# Reshaping a minibinder for a response regulatory domain

A lone histidine, able both to pack and to hydrogen-bond, sits among the leucines and acidic residues of this site on the target, Response regulatory domain-containing protein.

Target sequence: MPAEILIIEDNPMNMELARDLLESRGYRVREAVTALEGIESIHASLPDLVLMDIQLPGMDGLSATRLLRQDENLKDLIIIALTAHAMKGDEQKVMEAGCNGYMSKPIDTRLFHATIARFLKEKETRSQSGNGI

Starting 84-residue minibinder: MIEAVMEFLKEVVERAIREGGVDERAAERILRVASRAAEGGRESEEELREEFSEAVKEFTSDPEVRHLLFWGLDILFKVVRRAQ

Modelled complex:
């Protein structure tokens, strides 16, 4: 079955671009335009990967990530942050919130695909390796 | 982190009110019980959970909304315990 990716993004142009890029590679896509909608979608069905826009109205993406990470059933959920901000310290904040990775906007098509494929491959490998000591 | 959980609970309640089909009178009680849980006082988690559950059941019959509210309360208890 193709991997399923949840996009959490409030800007319709950014959403359309990410969706089109993912679907062009055969991924299944779910969309949420707020953090709350994203969290609800995750509870309804666990996606293989989440693209989390950090700059969301209302609850922001970092707060949403921190909340999700409090649930042990979601500790292994892959969350990749999307941000327009390239300010010093933004990457550290993203990783400290519990994201697995980070990508800046505007989306670089080649880097976007490589990053998604890499994290999905790493997830598959971790699941096959099982528990360590 | 308590603040993020309280914001989430407020957003769940407020969205459910906007979508309709809820008893809005129970919304304040849900949030008051959550606030009491956030304070980490003398009240037991079991008693707070029972009161929260009663308010949630009065508020909505929607199982998805109920699940999100109970999930948020569970996280709130976790976060409060770690802060103490």
């Amino acid at each position: 079955m193709p991997a399923e990716i949840l996009i959490i993004e409030d800007n319709p142009m950014n959403m359309e671009l990410a969706r089109d890029l993912l679907e062009s590679r055969g991924y299944r896509v779910r969309e949420a335009v707020t953090a709350l909608e994203g969290i609800e979608s995750i509870h309804a069905s666990l996606p293989d990967l989440v693209l989390m826009d950090i700059q969301l109205p209302g609850m922001d993406g970092l707060s949403a990530t921190r909340l999700l990470r409090q649930d042990e059933n979601l500790k292994d959920l892959i969350i990749i942050a999307l941000t327009a901000h390239a300010m010093k310290g933004d990457e550290q904040k993203v990783m400290e919130a519990g994201c697995n990775g980070y990508m800046s906007k505007p989306i670089d098509t080649r880097l976007f695909h490589a990053t998604i494929a890499r994290f999905l491959k790493e997830k598959e490998t971790r699941s096959q390796s099982g528990n360590g000591i | 982190m308590i603040e993020a959980v309280m914001e989430f609970l407020k957003e769940v309640v407020e969205r459910a009110i906007r979508e309709g089909g809820v008893d809005e009178r129970a919304a304040e009680r849900i949030l008051r019980v959550a606030s009491r849980a956030a304070e980490g006082g003398r009240e037991s988690e079991e008693e707070l959970r029972e009161e929260f559950s009663e308010a949630v059941k009065e508020f909505t019959s929607d199982p998805e909304v109920r699940h999100l509210l109970f999930w948020g309360l569970d996280i709130l208890f976790k976060v409060v315990r770690r802060a103490q």

Every structure and outcome here is computed, and none is measured. The binder meets the target mainly through helices 1 and 4. Each round makes its swaps in the binder and is judged against the best design so far.

## Round 1: L to A at position 68, W to F at position 71

Problem: What follows from shrinking two helix 4 residues?

Solution: Predicted binding is far weaker. Binder L68 originally rests against target E40, while W71 touches target I39, H43, L67 and L68 and hydrogen-bonds to D71. Afterward, no reliable pose emerges. Lost packing is a plausible cause, though the blame cannot be divided.

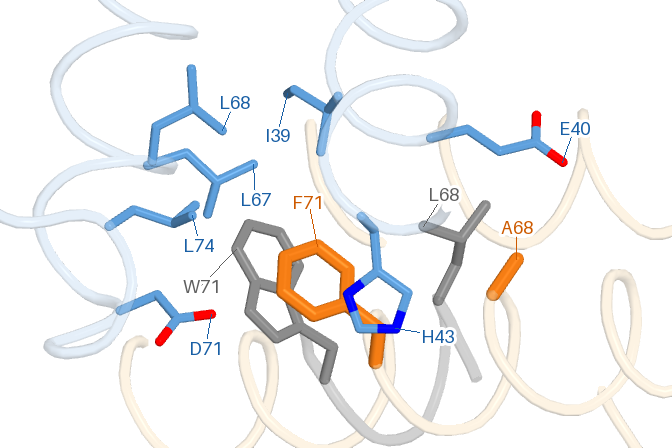
Swaps at positions 68 (L to A) and 71 (W to F) near target I39, E40, H43 and D71, with old side chains gray, new ones orange and target residues blue. In every panel, a dashed line is a polar contact in that particular model; the text counts only contacts that most of the models share.

## Round 2: F to P at position 8, E to V at position 64

Problem: How do proline in helix 1 and valine in helix 4 fare?

Solution: The design is predicted to bind far worse and cannot be placed with confidence. Binder F8 normally covers target L36, I39, M59 and L67, and E64 lies near target E40. Proline probably sacrifices that coverage and disturbs the helix, but it is not tested alone.

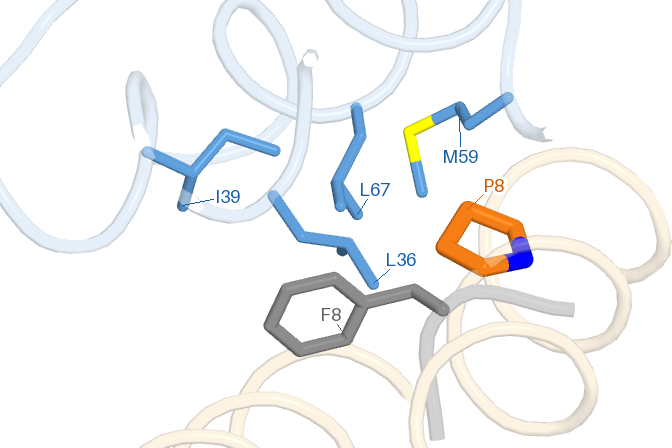
F to P at position 8, beside target L36, I39, M59 and L67.

## Round 3: K to M at position 78, V to A at position 79

Problem: How does the end of helix 4 respond?

Solution: The pair is computed to be strongly unfavorable. Binder K78's hydrogen bond to the backbone of target Q70 gives way to a glancing methionine contact, and alanine loses V79's packing against Q70. Together, these contacts may secure the helix end.

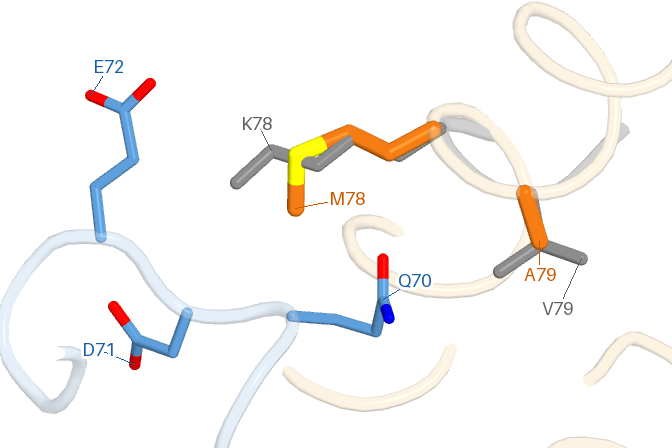
Positions 78 (K to M) and 79 (V to A), near target Q70.

## Round 4: W to Y at position 71, V to I at position 79

Problem: What do two conservative helix 4 swaps do?

Solution: Predicted binding is weaker. Isoleucine touches target Q70, as valine does. Tyrosine hydrogen-bonds to target H43 and D71 but misses target I39, L67 and L68, suggesting that polar contacts do not replace tryptophan's hydrophobic reach. Binder H67 also releases target H43.

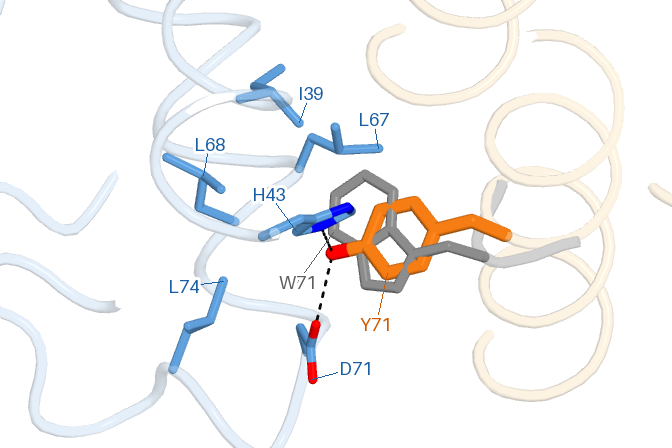
W to Y at position 71, near target I39, H43 and D71.

## Round 5: L to I at position 9, E to A at position 39

Problem: Do these swaps in helices 1 and 2 matter?

Solution: They are predicted to be neutral and are not kept. Neither position has a steady target contact before or after, which probably explains why.

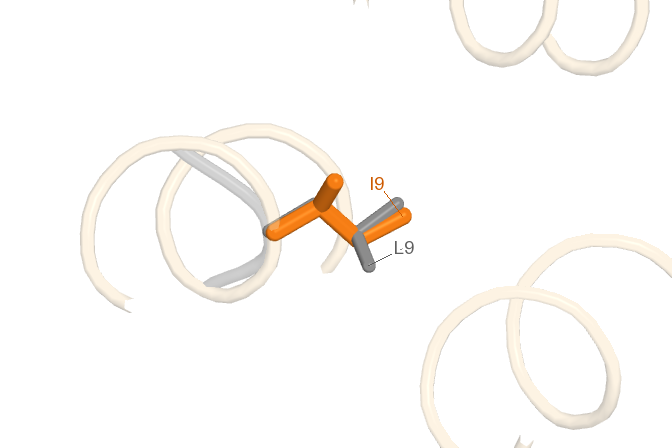
L to I at position 9, with no target residue close enough to draw.

## Round 6: W to Y at position 71

Problem: What does tyrosine do alone?

Solution: The design is less likely to bind, by the model. Tyrosine keeps the hydrogen bond to target D71 but again loses target I39, L67 and L68. Tryptophan's larger ring system seems better able to span both polar and nonpolar surface.

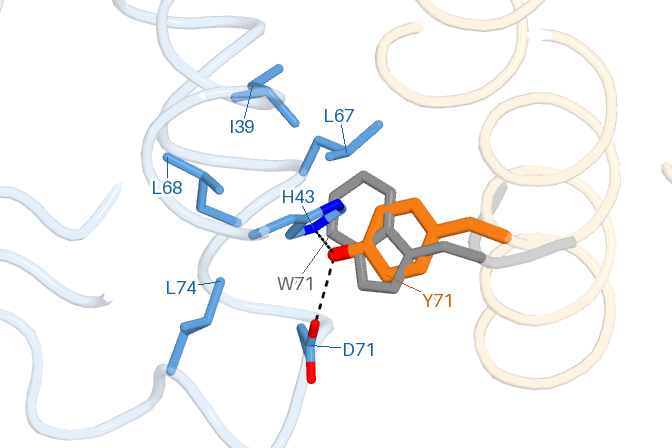
W to Y at position 71, near target I39, L67, L68 and D71.

## Round 7: E to Q at position 7, R to E at position 15

Problem: What happens when helix 1's charges change?

Solution: Predicted binding is much weaker. Binder position 7 moves from target M59 to Q70, while position 15 leaves target L36 and its E40 salt bridge to pair with target R66. Such different partners imply a shifted pose, possibly driven by the charge reversal.

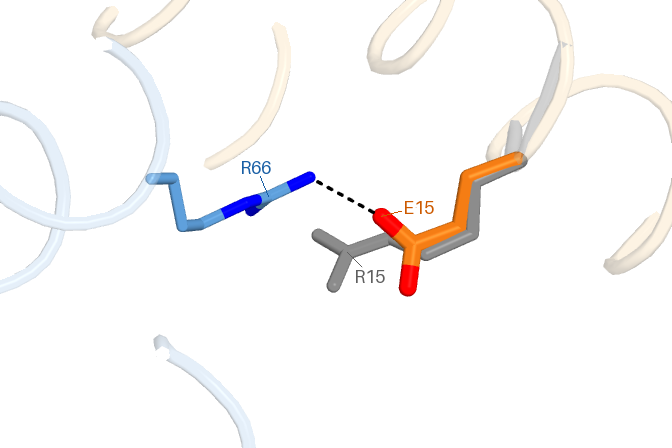
R to E at position 15, near target R66, with the old binder overlaid on the new pose.

## Round 8: I to M at position 75

Problem: Does a longer, unbranched side chain suit this spot on helix 4?

Solution: The swap is predicted to be deleterious. Methionine keeps isoleucine's contacts with target L67 and Q70 and adds D71, but binder K78 loses its hydrogen bond to Q70. The stiffer isoleucine may seat the helix better.

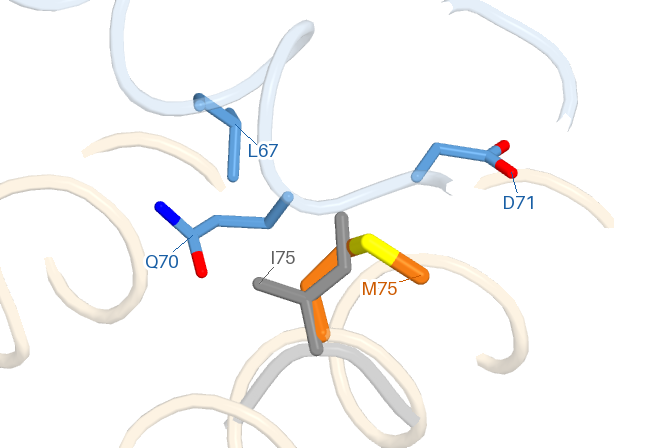
I to M at position 75, beside target L67, Q70 and D71.

## Round 9: E to S at position 64

Problem: How does a small polar residue fare early in helix 4?

Solution: The design is predicted to bind better. Glutamate puts a negative charge near target E40, whereas serine hydrogen-bonds to it, probably turning repulsion into attraction. S64 is carried forward.

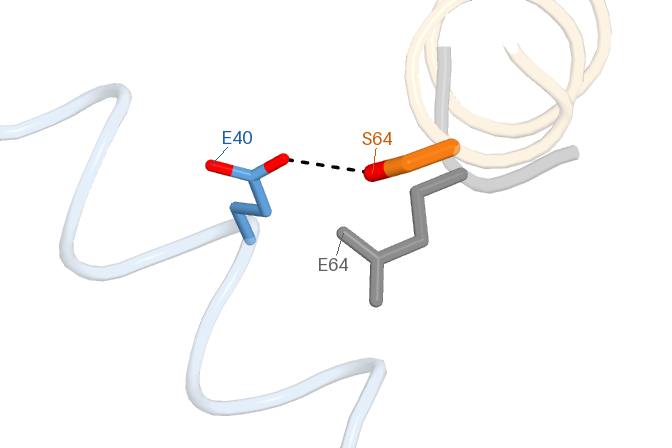
E to S at position 64, beside target E40.

## Round 10: R to D at position 15

Problem: What does a single charge reversal in helix 1 do?

Solution: It is computed to be unfavorable. Aspartate still touches target L36, but arginine's salt bridge to target E40 disappears. An acid seems poorly matched to this acidic patch.

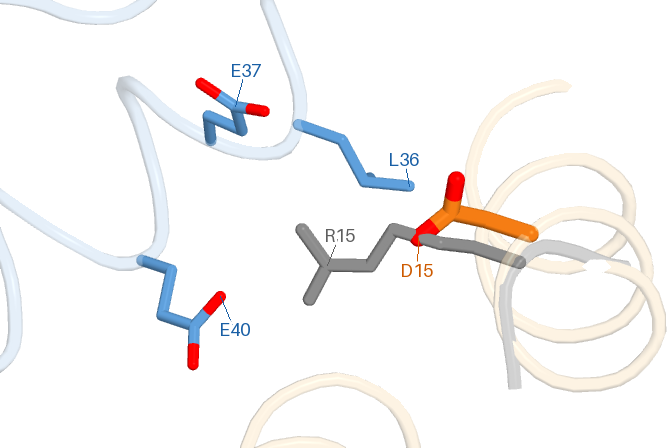
R to D at position 15, near target L36, E37 and E40.

## Round 11: E to Q at position 7, R to K at position 49

Problem: How do these swaps in helices 1 and 3 fare?

Solution: Predicted binding is stronger, and both are kept. Position 7 touches target M59 before and after, position 49 has no steady target contact, and binder F8 loses M59. The contacts do not explain the gain.

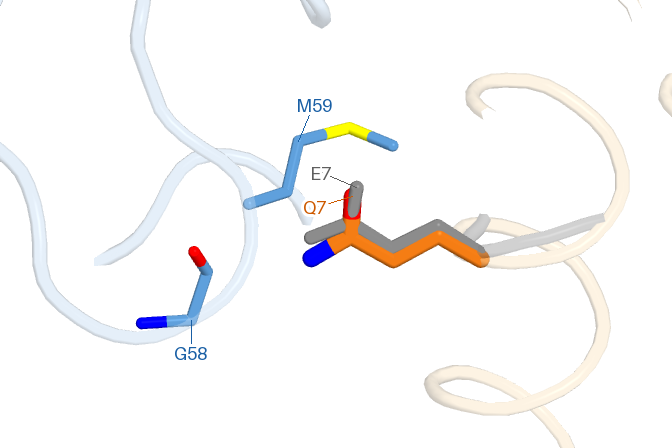
E to Q at position 7, beside target G58 and M59.

## Round 12: Q to R at position 7, L to H at position 68

Problem: What comes of changing both interface helices this way?

Solution: The design is predicted to bind worse. Arginine keeps target M59 and adds a hydrogen bond to the G58 backbone. Histidine keeps target E40 and bonds to H43, but binder H67 loses H43, so one contact may simply displace another. Neither swap is isolated.

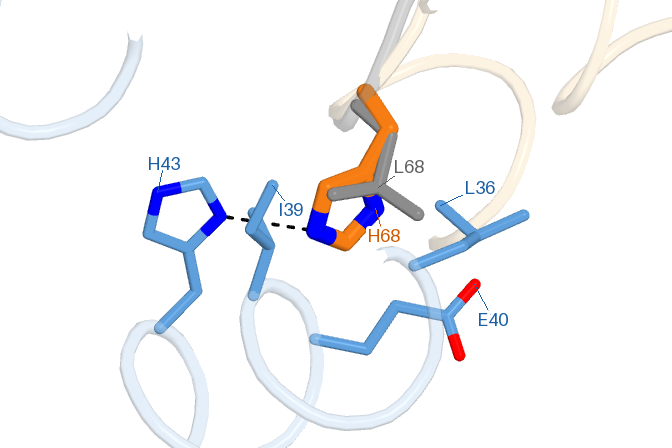
L to H at position 68, near target E40 and H43.

## Round 13: E to L at position 11, R to D at position 15

Problem: How does aspartate fare with a leucine one turn away?

Solution: The pair is predicted to be neutral and is not kept. Binder E11's packing on target G58 and M59 and its backbone hydrogen bond go, with leucine only grazing L36 and M59. The salt bridge to target E40 goes too. Given round 10, leucine may offset aspartate's cost, though the contacts do not show how.

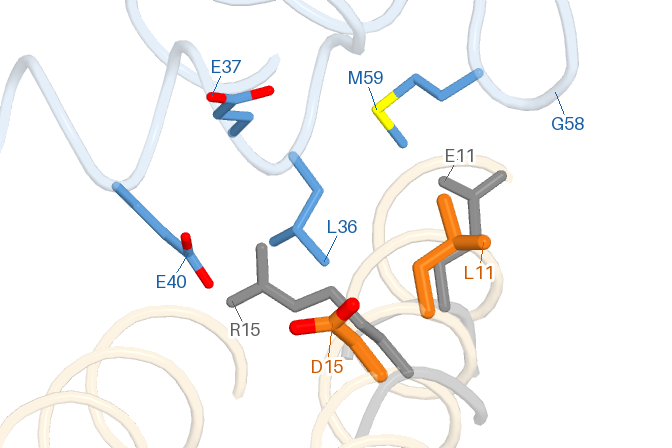
Positions 11 (E to L) and 15 (R to D), near target L36, E40 and M59.

## Round 14: A to I at position 4, E to L at position 11

Problem: What does a more hydrophobic helix 1 do?

Solution: The pair is predicted to be beneficial, and both swaps are kept. Where alanine only brushes target M59 and S63, isoleucine settles against S63 and R66. Leucine again trades glutamate's contacts for light ones. Added packing may help, but neither swap earns sole credit.

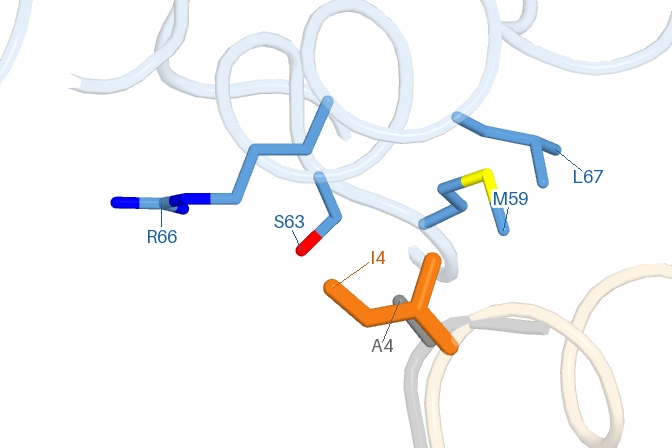
A to I at position 4, near target S63 and R66.

## Round 15: R to M at position 15

Problem: Can a long, uncharged side chain replace arginine?

Solution: Predicted binding is weaker. Methionine preserves the contact with target L36 but cannot form the E40 salt bridge, suggesting that arginine's charge matters along with its length.

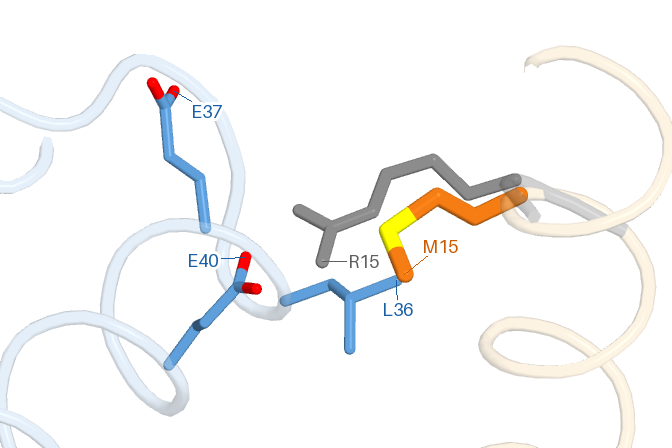
R to M at position 15, near target L36, E37 and E40.

## Round 16: I to L at position 4, R to E at position 15

Problem: What follows from swaps toward both ends of helix 1?

Solution: The design is less likely to bind, by the model. Leucine keeps target S63 and exchanges R66 for L67. Glutamate keeps target L36 but loses the E40 salt bridge, a plausible cause that the pairing leaves unproven.

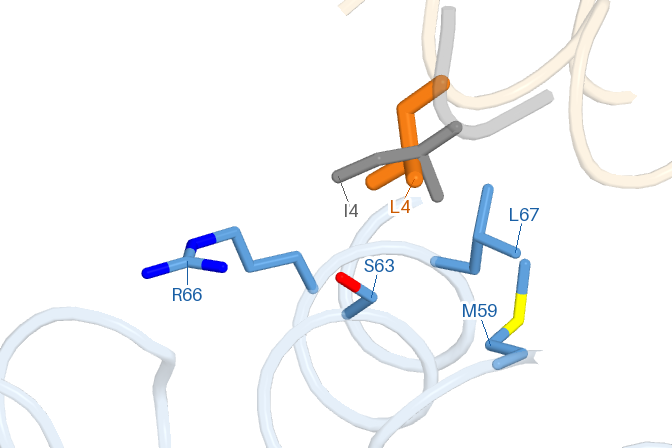
I to L at position 4, near target S63, R66 and L67.

## Round 17: I to D at position 4

Problem: How does an acid fare early in helix 1?

Solution: Predicted binding is about the same, so isoleucine stays. Instead of simply packing, aspartate hydrogen-bonds to target S63 and forms a salt bridge with R66. Binder S64 meanwhile loses its bond to target E40, so gains and losses may cancel.

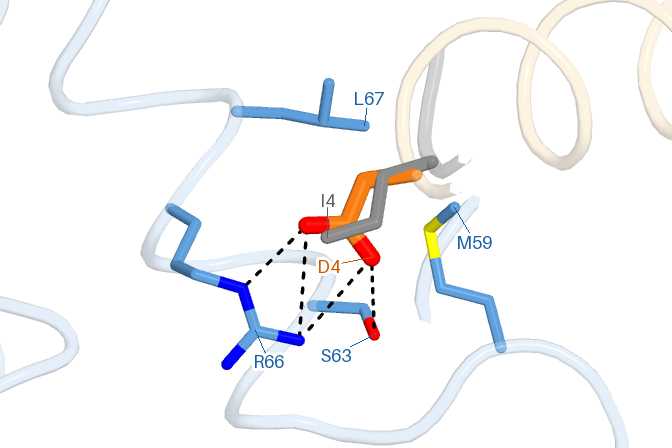
I to D at position 4, near target S63, R66 and L67.

## Round 18: S to E at position 35, R to E at position 82

Problem: What do glutamates in helices 2 and 4 change?

Solution: They are computed to be neutral and are not kept. Position 35 has no steady target contact either way. Binder R82's hydrogen bond to target Q70 is lost, but binder K78 forms one, perhaps compensating.

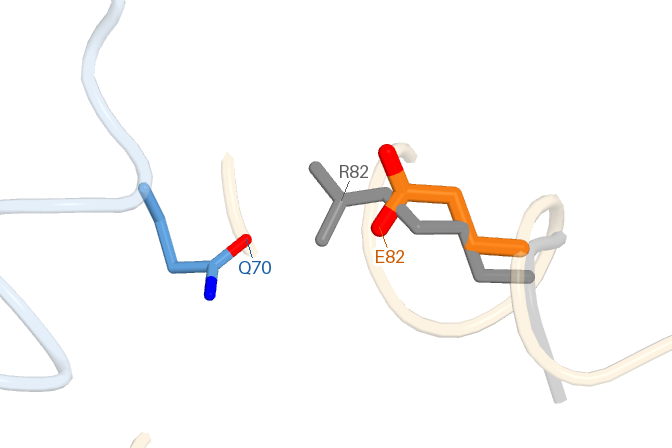
R to E at position 82, beside target Q70.

## The final design

The best design comes from round 14: MIEIVMQFLKLVVERAIREGGVDERAAERILRVASRAAEGGRESEEELKEEFSEAVKEFTSDPSVRHLLFWGLDILFKVVRRAQ

It carries the new residues I4, Q7, L11, K49 and S64. It is predicted to bind far better than the start, with a confidently modelled interface.

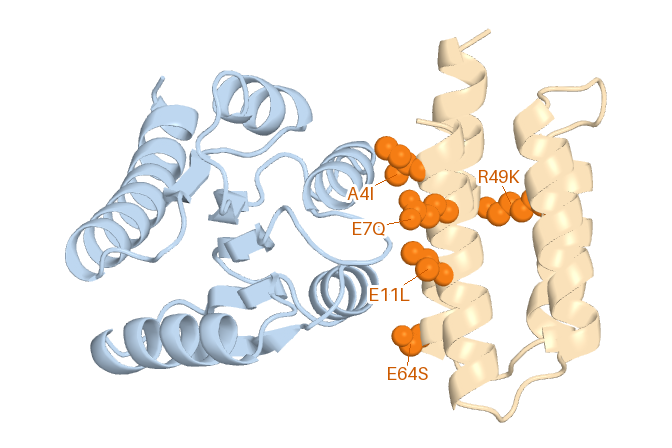
The final complex, with the target pale blue, the binder pale orange and changed side chains as orange spheres.

## What this target wants

The predictions favor an interface built around two aromatic binder residues: F8 against target L36, I39 and L67, and W71 reaching from nonpolar surface to target H43 and D71. Binder L68, I75 and V79 supply surrounding packing, while H67 hydrogen-bonds to target H43, and K78 or R82 to target Q70.

Near target E40, they favor arginine at binder position 15 and serine at 64. Position 4 accepts isoleucine or aspartate. Q7 and L11 are favored only as members of paired swaps.

By the same predictions, avoid proline at position 8, smaller rings at 71, methionine at 75, and losing K78 and V79 together. Acids facing target E40 are generally disfavored, although aspartate at 15 is tolerated alongside L11.